User: The target is a winged helix DNA-binding protein from Acidobacteriota, possibly just one domain of it.

Target sequence: MPDTLTQASLGTLAAAVRRRLKHVVGARLVPFSLTIQQAWVMLVLLEQGPSSLHPLAQQVWMDDPTASRVVKAMVGRGLLRTQPDPRHGRRILISLTPEALPMAQGVQQIVAGIRASLVQGLSPAQQELLREGLLSMIANLDEMSADSADPAAAAS

Starting minibinder: SEREATIARVNEFVEEYYRENMDEDDTPDDLIYIAAAILRHYADPAGRRTEEEIRAEFEEFLAARGRTVETLEDVLALFKEFTRYYVEEYMGQ

All structures and outcomes here are computed predictions, with no binding measurements behind them.

What does changing the binder's tyrosine 17 to arginine, in helix 1, do?

Model: The modelled interface deteriorates sharply, so the starting design remains the running best. Tyr17 lies against the target's Thr35 and Ile36, whereas the mutant cannot be placed reliably on the target. A flexible, charged chain is probably a poor substitute for the aromatic ring there.

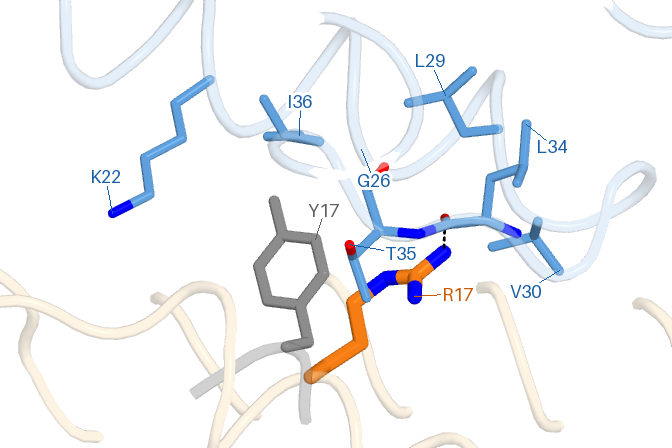
Tyrosine 17 to arginine near target Thr35 and Ile36, with the old side chain gray, the new one orange and target residues blue. Only one of the repeated predictions is pictured each time, with dashes for its possible hydrogen bonds; some don't hold up in repeat predictions, and the text doesn't count them.

User: What about aspartate 25 to valine, in the loop after helix 1?

Model: The prediction is essentially unchanged, and the replacement is not kept. Asp25 only grazes the target's Arg19, and valine finds no lasting partner, which suggests this side chain contributes little.

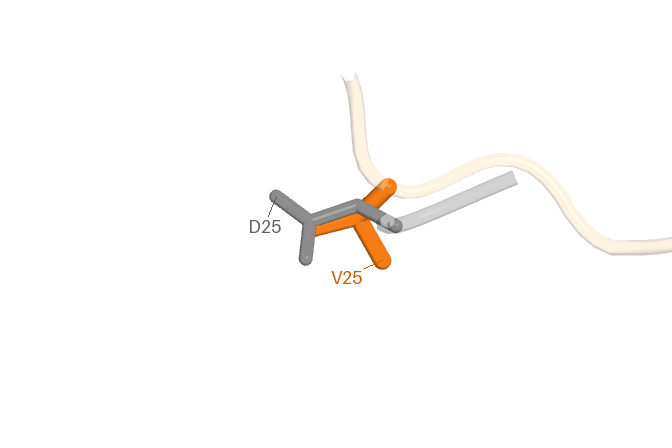
Aspartate 25 to valine, with the old binder overlaid on the new pose and no target residue close enough to draw.

User: And glutamate 20 to glutamine with asparagine 21 to serine, both in helix 1?

Model: This mutant is about level with the running best, which stays. Gln20 preserves the hydrogen bond to the target's Thr35, trading contact with Val70 for a backbone hydrogen bond to Gln37. Ser21 retains the hydrogen bonds to target Lys22 and Ile36 but no longer rests against Ile36. Gains and losses may cancel.

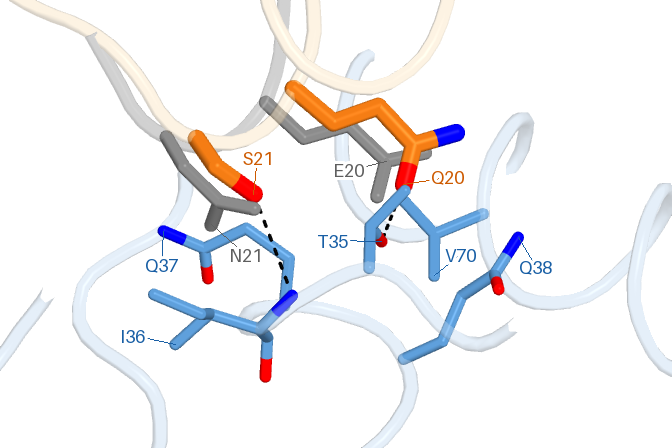
Glutamate 20 to glutamine and asparagine 21 to serine, near target Thr35, Ile36 and Gln37.

User: How does glutamate 20 to aspartate fare?

Model: The modelled interface improves, and this becomes the running best. Asp20 gives up the target's Val70 but still bonds to Thr35, and now sits against Gln37, with a backbone hydrogen bond to it. The shorter acid seems to fit this polar stretch more closely. Binder Asp25 also gains a salt bridge with target Arg18.

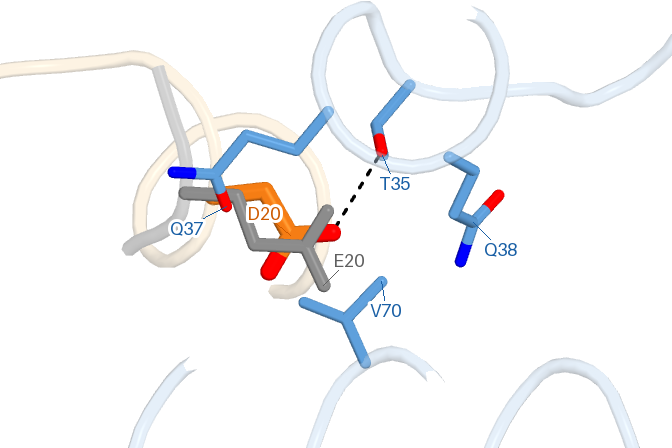
Glutamate 20 to aspartate, near target Thr35, Gln37 and Val70.

User: What happens with isoleucine 34 to glutamine, in helix 2?

Model: It is a poorer predicted binder and is set aside. Ile34 leans on the target's Ala27, while glutamine lies against Gly26 and hydrogen bonds to the backbone of both. Those bonds may not repay the cost of burying a polar amide on a patch suited to hydrophobic contact. Binder Phe13 also loses touch with target Thr35.

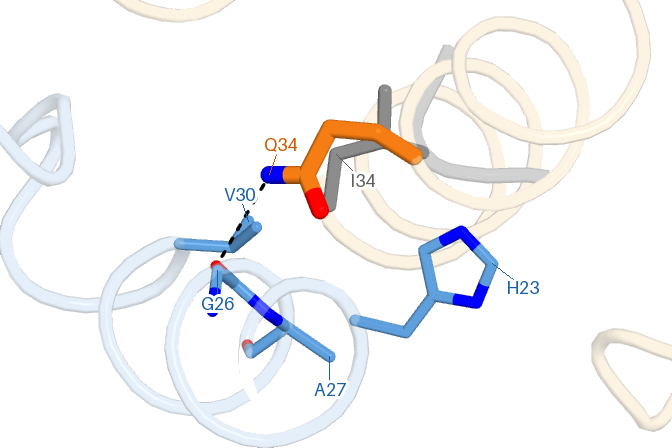
Isoleucine 34 to glutamine, beside target Gly26 and Ala27.

User: And arginine 19 to glycine, in helix 1?

Model: The modelled interface deteriorates, so the binder keeps Arg19. That arginine only brushes the target's Arg69, and glycine makes a backbone hydrogen bond to it. These contacts do not explain the decline; glycine's flexibility may weaken the helix.

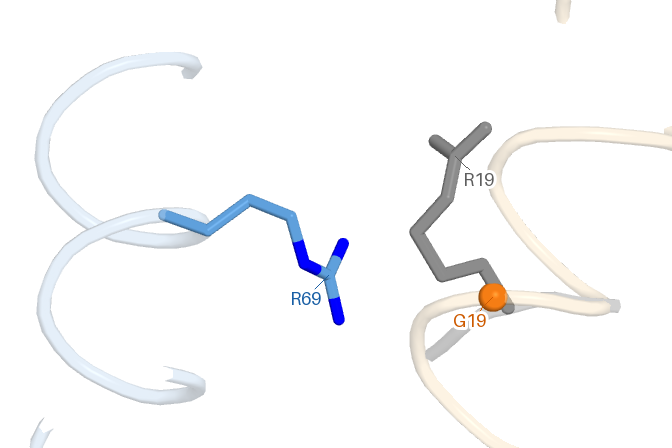
Arginine 19 to glycine, beside target Arg69.

User: What does asparagine 21 to aspartate do?

Model: It gives a better predicted binder, which takes over as the running best. Asp21 preserves the asparagine's links to the target's Lys22 and Ile36, adding contact with Thr35 and a hydrogen bond to the backbone of Gln37. A short carboxylate is well suited to accepting bonds from backbone NH groups, which plausibly explains the gain.

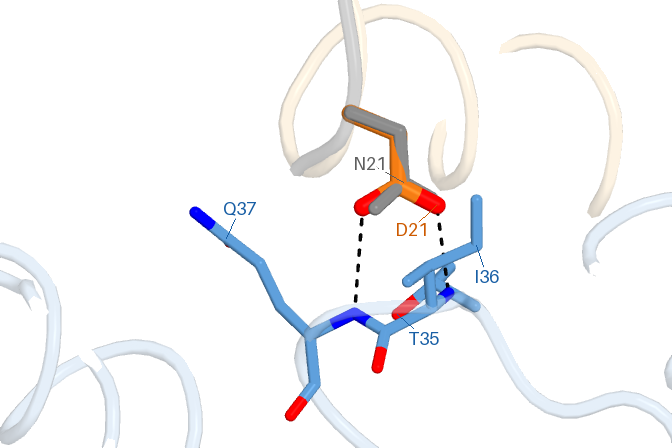
Asparagine 21 to aspartate, beside target Thr35, Ile36 and Gln37.

User: How about isoleucine 38 to phenylalanine, in helix 2?

Model: The modelled interface deteriorates greatly, and Ile38 stays. Both side chains touch the target's Val30, but in the mutant the binder's Phe13 loses its contacts with target Val30 and Leu34. The larger ring probably crowds a hydrophobic cluster that is already filled.

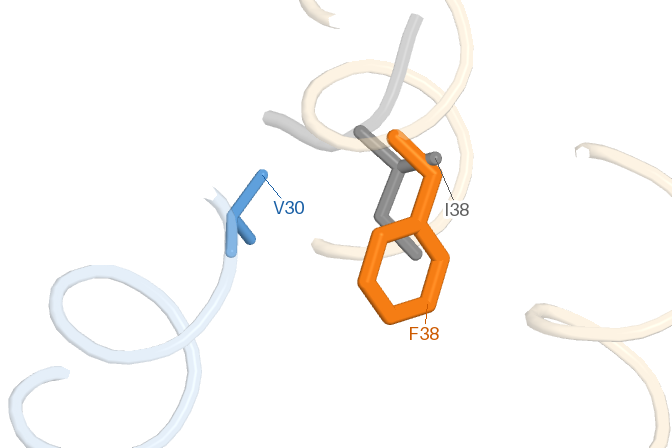
Isoleucine 38 to phenylalanine, against target Val30.

User: What of methionine 22 to tyrosine, in the loop, with tyrosine 42 to asparagine, in helix 2?

Model: The pair makes a poorer predicted binder and is dropped. Tyr22 rests on the target's Lys22, which methionine hardly reaches, but Asn42 loses the tyrosine's hydrogen bond to target Ser33. Binder Phe13 also parts from target Val30. Asparagine may be too short at 42, though either replacement could be responsible.

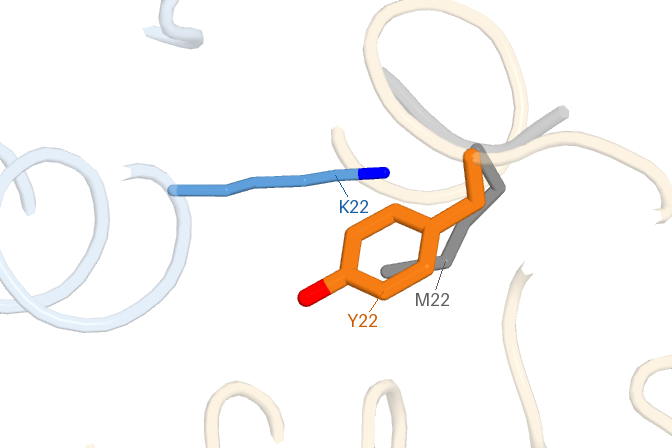
Methionine 22 to tyrosine, beside target Lys22.

User: And aspartate 21 to glutamine?

Model: This is a much poorer predicted binder, so Asp21 remains. Glutamine still touches the target's Thr35 and Ile36, but the hydrogen bonds to the backbone of Ile36 and Gln37 disappear. Binder Asp20 also loses its hold on target Thr35. The longer, neutral side chain appears to disturb both neighboring anchors.

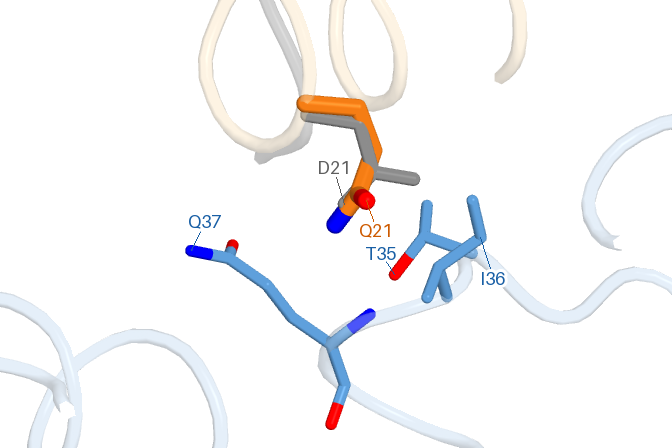
Aspartate 21 to glutamine, beside target Thr35, Ile36 and Gln37.

User: What does aspartate 20 to proline do?

Model: The modelled interface deteriorates severely, and the mutant is discarded. In the running best, Asp20 bonds to the target's Thr35 and Gln37 and forms a salt bridge with Arg69; with proline, no dependable binding arrangement emerges. Proline removes the carboxylate and backbone NH, and probably distorts helix 1.

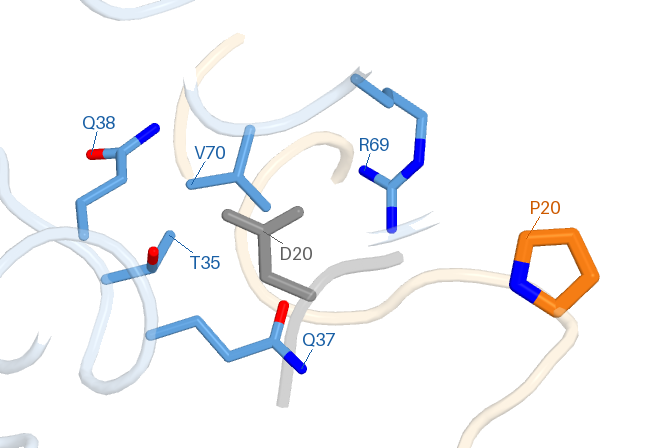
Aspartate 20 to proline, overlaid on the earlier design's pose near target Thr35, Gln37 and Arg69.

User: How does glutamate 16 to lysine, in helix 1, fare?

Model: It yields a poorer predicted binder and is not adopted. Both residues touch the target's Thr35, but lysine swaps a hydrogen bond to Gln38 for one to the backbone of Ser33. It also brings a positive charge near target Arg77, where repulsion is likely.

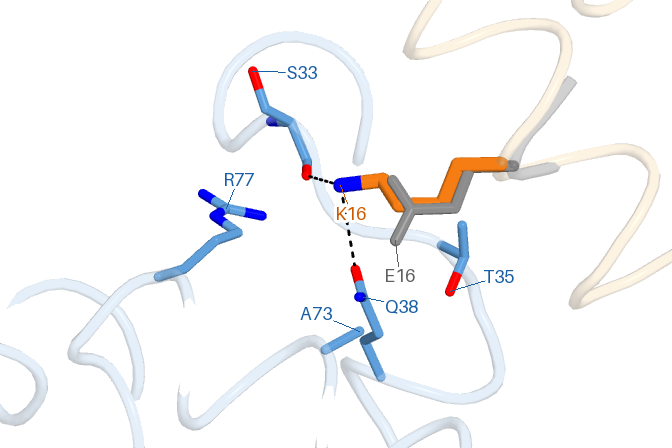
Glutamate 16 to lysine, near target Ser33, Gln38 and Arg77.

User: What about arginine 9 to histidine, in helix 1, with aspartate 26 to serine, in the loop?

Model: The modelled interface improves, and both replacements enter the running best. His9 hydrogen bonds to the target's Ser33, whereas arginine has no stable partner. Ser26 gives up a salt bridge with target Lys22, but binder Asp23 takes it over. Binder Tyr17 also gains contact with target Gly26, and binder Tyr42 bonds to the backbone of target Val30. Neither replacement can be credited separately.

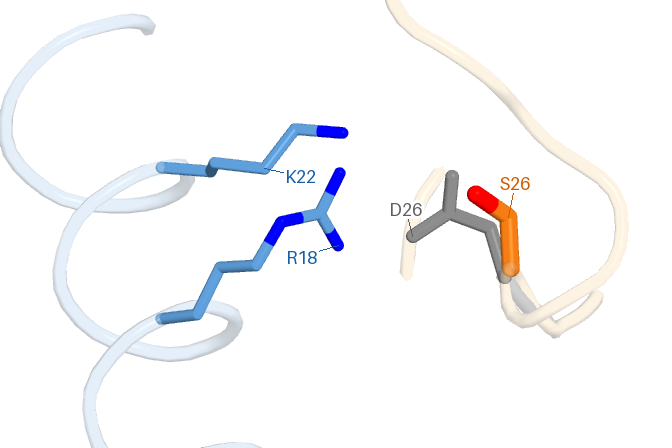
Aspartate 26 to serine, near target Arg18 and Lys22.

User: And glutamate 16 to aspartate with aspartate 20 to leucine?

Model: Together they make a poorer predicted binder, leaving the running best as it is. Asp16 scarcely reaches the target's Thr35 and Gln38, losing the hydrogen bond to the latter. Leu20 lies against target Gln38, Arg69 and Val70, but forfeits the aspartate's hydrogen bonds and salt bridge. Either loss of polar contacts could account for the decline.

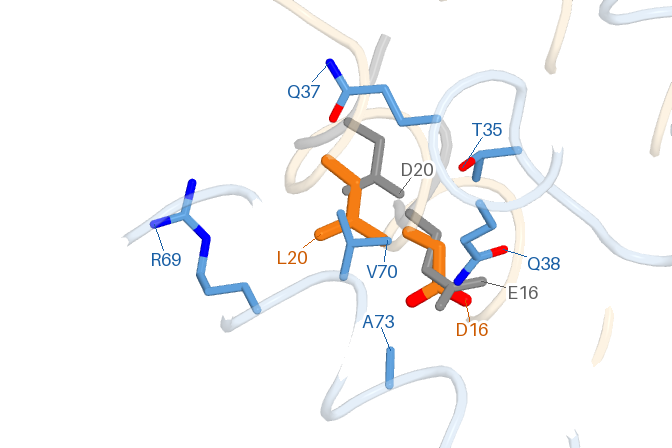
Glutamate 16 to aspartate and aspartate 20 to leucine, near target Thr35, Gln38 and Arg69.

User: What happens with tyrosine 17 to leucine plus aspartate 21 to tyrosine?

Model: The modelled interface deteriorates a great deal, and neither is kept. Tyr17 nestles against the target's Gly26, Leu34 and Thr35, bonding to the backbone of the first two, while leucine merely skims Thr35. Tyr21 touches target Lys22 and Ile36 without any of the aspartate's hydrogen bonds. Two sets of backbone interactions vanish at once, so their shares are unclear.

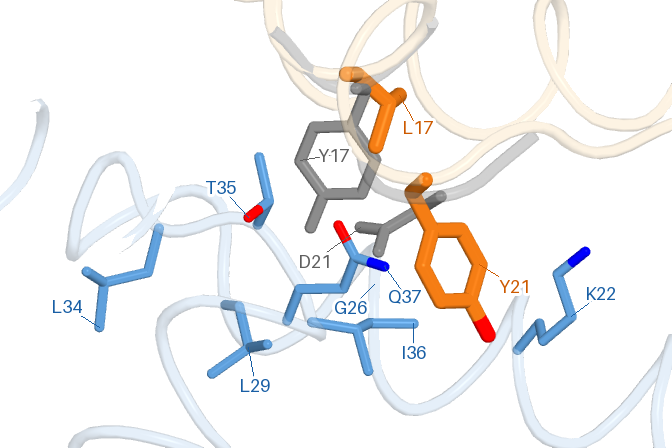
Tyrosine 17 to leucine and aspartate 21 to tyrosine, near target Gly26, Leu34 and Ile36.

User: How about aspartate 30 to serine, in helix 2?

Model: The result is a far poorer predicted binder, so Asp30 stays. It forms a salt bridge with the target's Arg19 and a hydrogen bond with His23, whereas serine only just reaches His23. This basic patch seems to need an acidic partner. The bond from binder His9 to target Ser33 also disappears.

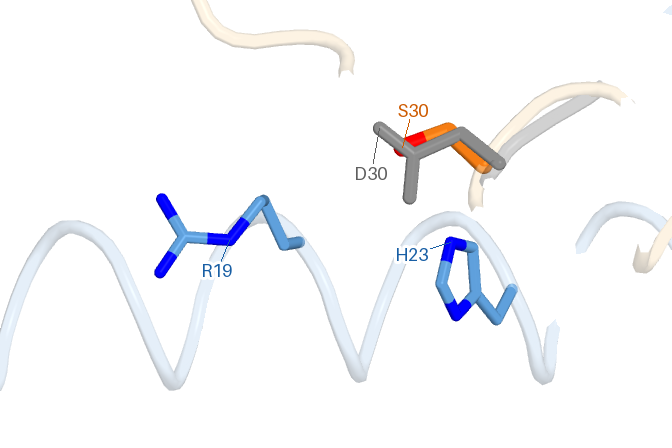
Aspartate 30 to serine, near target Arg19 and His23.

User: And aspartate 21 to serine?

Model: The modelled interface deteriorates markedly, and the running best stands. Serine still bonds to the backbone of the target's Ile36 and Gln37, but loses the snug contact with Thr35 and Ile36 and the bond to Lys22. Binder Asp20 also loses its backbone bond to target Gln37. The earlier, neutral mutant containing Ser21 had another replacement and was compared with asparagine, so it may have had less to lose.

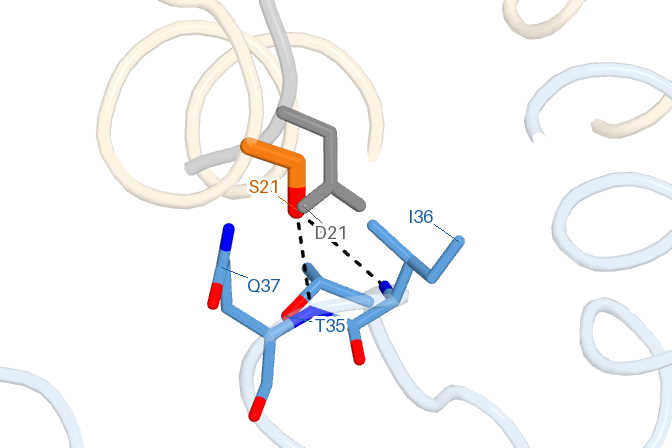
Aspartate 21 to serine, beside target Thr35, Ile36 and Gln37.

User: Which design is best overall?

Model: The one combining arginine 9 to histidine, glutamate 20 to aspartate, asparagine 21 to aspartate and aspartate 26 to serine. It is a far better predicted binder than the start, and its interface is modelled with confidence.

Final sequence: SEREATIAHVNEFVEEYYRDDMDEDSTPDDLIYIAAAILRHYADPAGRRTEEEIRAEFEEFLAARGRTVETLEDVLALFKEFTRYYVEEYMGQ

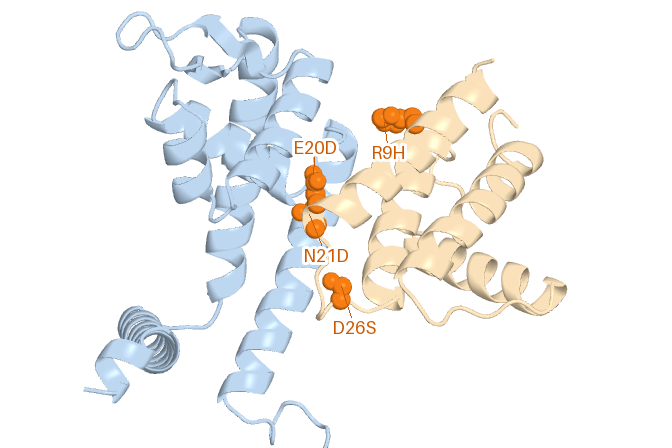
The final complex, with the target pale blue, the binder pale orange and side chains differing from the start as orange spheres.

User: What does this target want from a binder?

Model: The predictions favor short acids at binder positions 20 and 21, engaging the target's Thr35 to Gln37, with Asp20 also reaching target Arg69. They favor tyrosine at 17, bonding to the backbone of target Gly26 and Leu34, glutamate at 16 for target Gln38, and aspartate at 30 for target Arg19 and His23.

Binder Phe13, Ile34 and Ile38 supply hydrophobic contact around the target's Gly26, Val30 and Leu34. Binder His9 and Tyr42 add hydrogen bonds to target Ser33, though neither is tested alone.

In the binder, the predictions argue against positive charge at 16 or 17, glycine at 19, proline at 20, glutamine or serine in place of Asp21, loss of the acid at 30, a polar amide at 34 and a bulky ring at 38.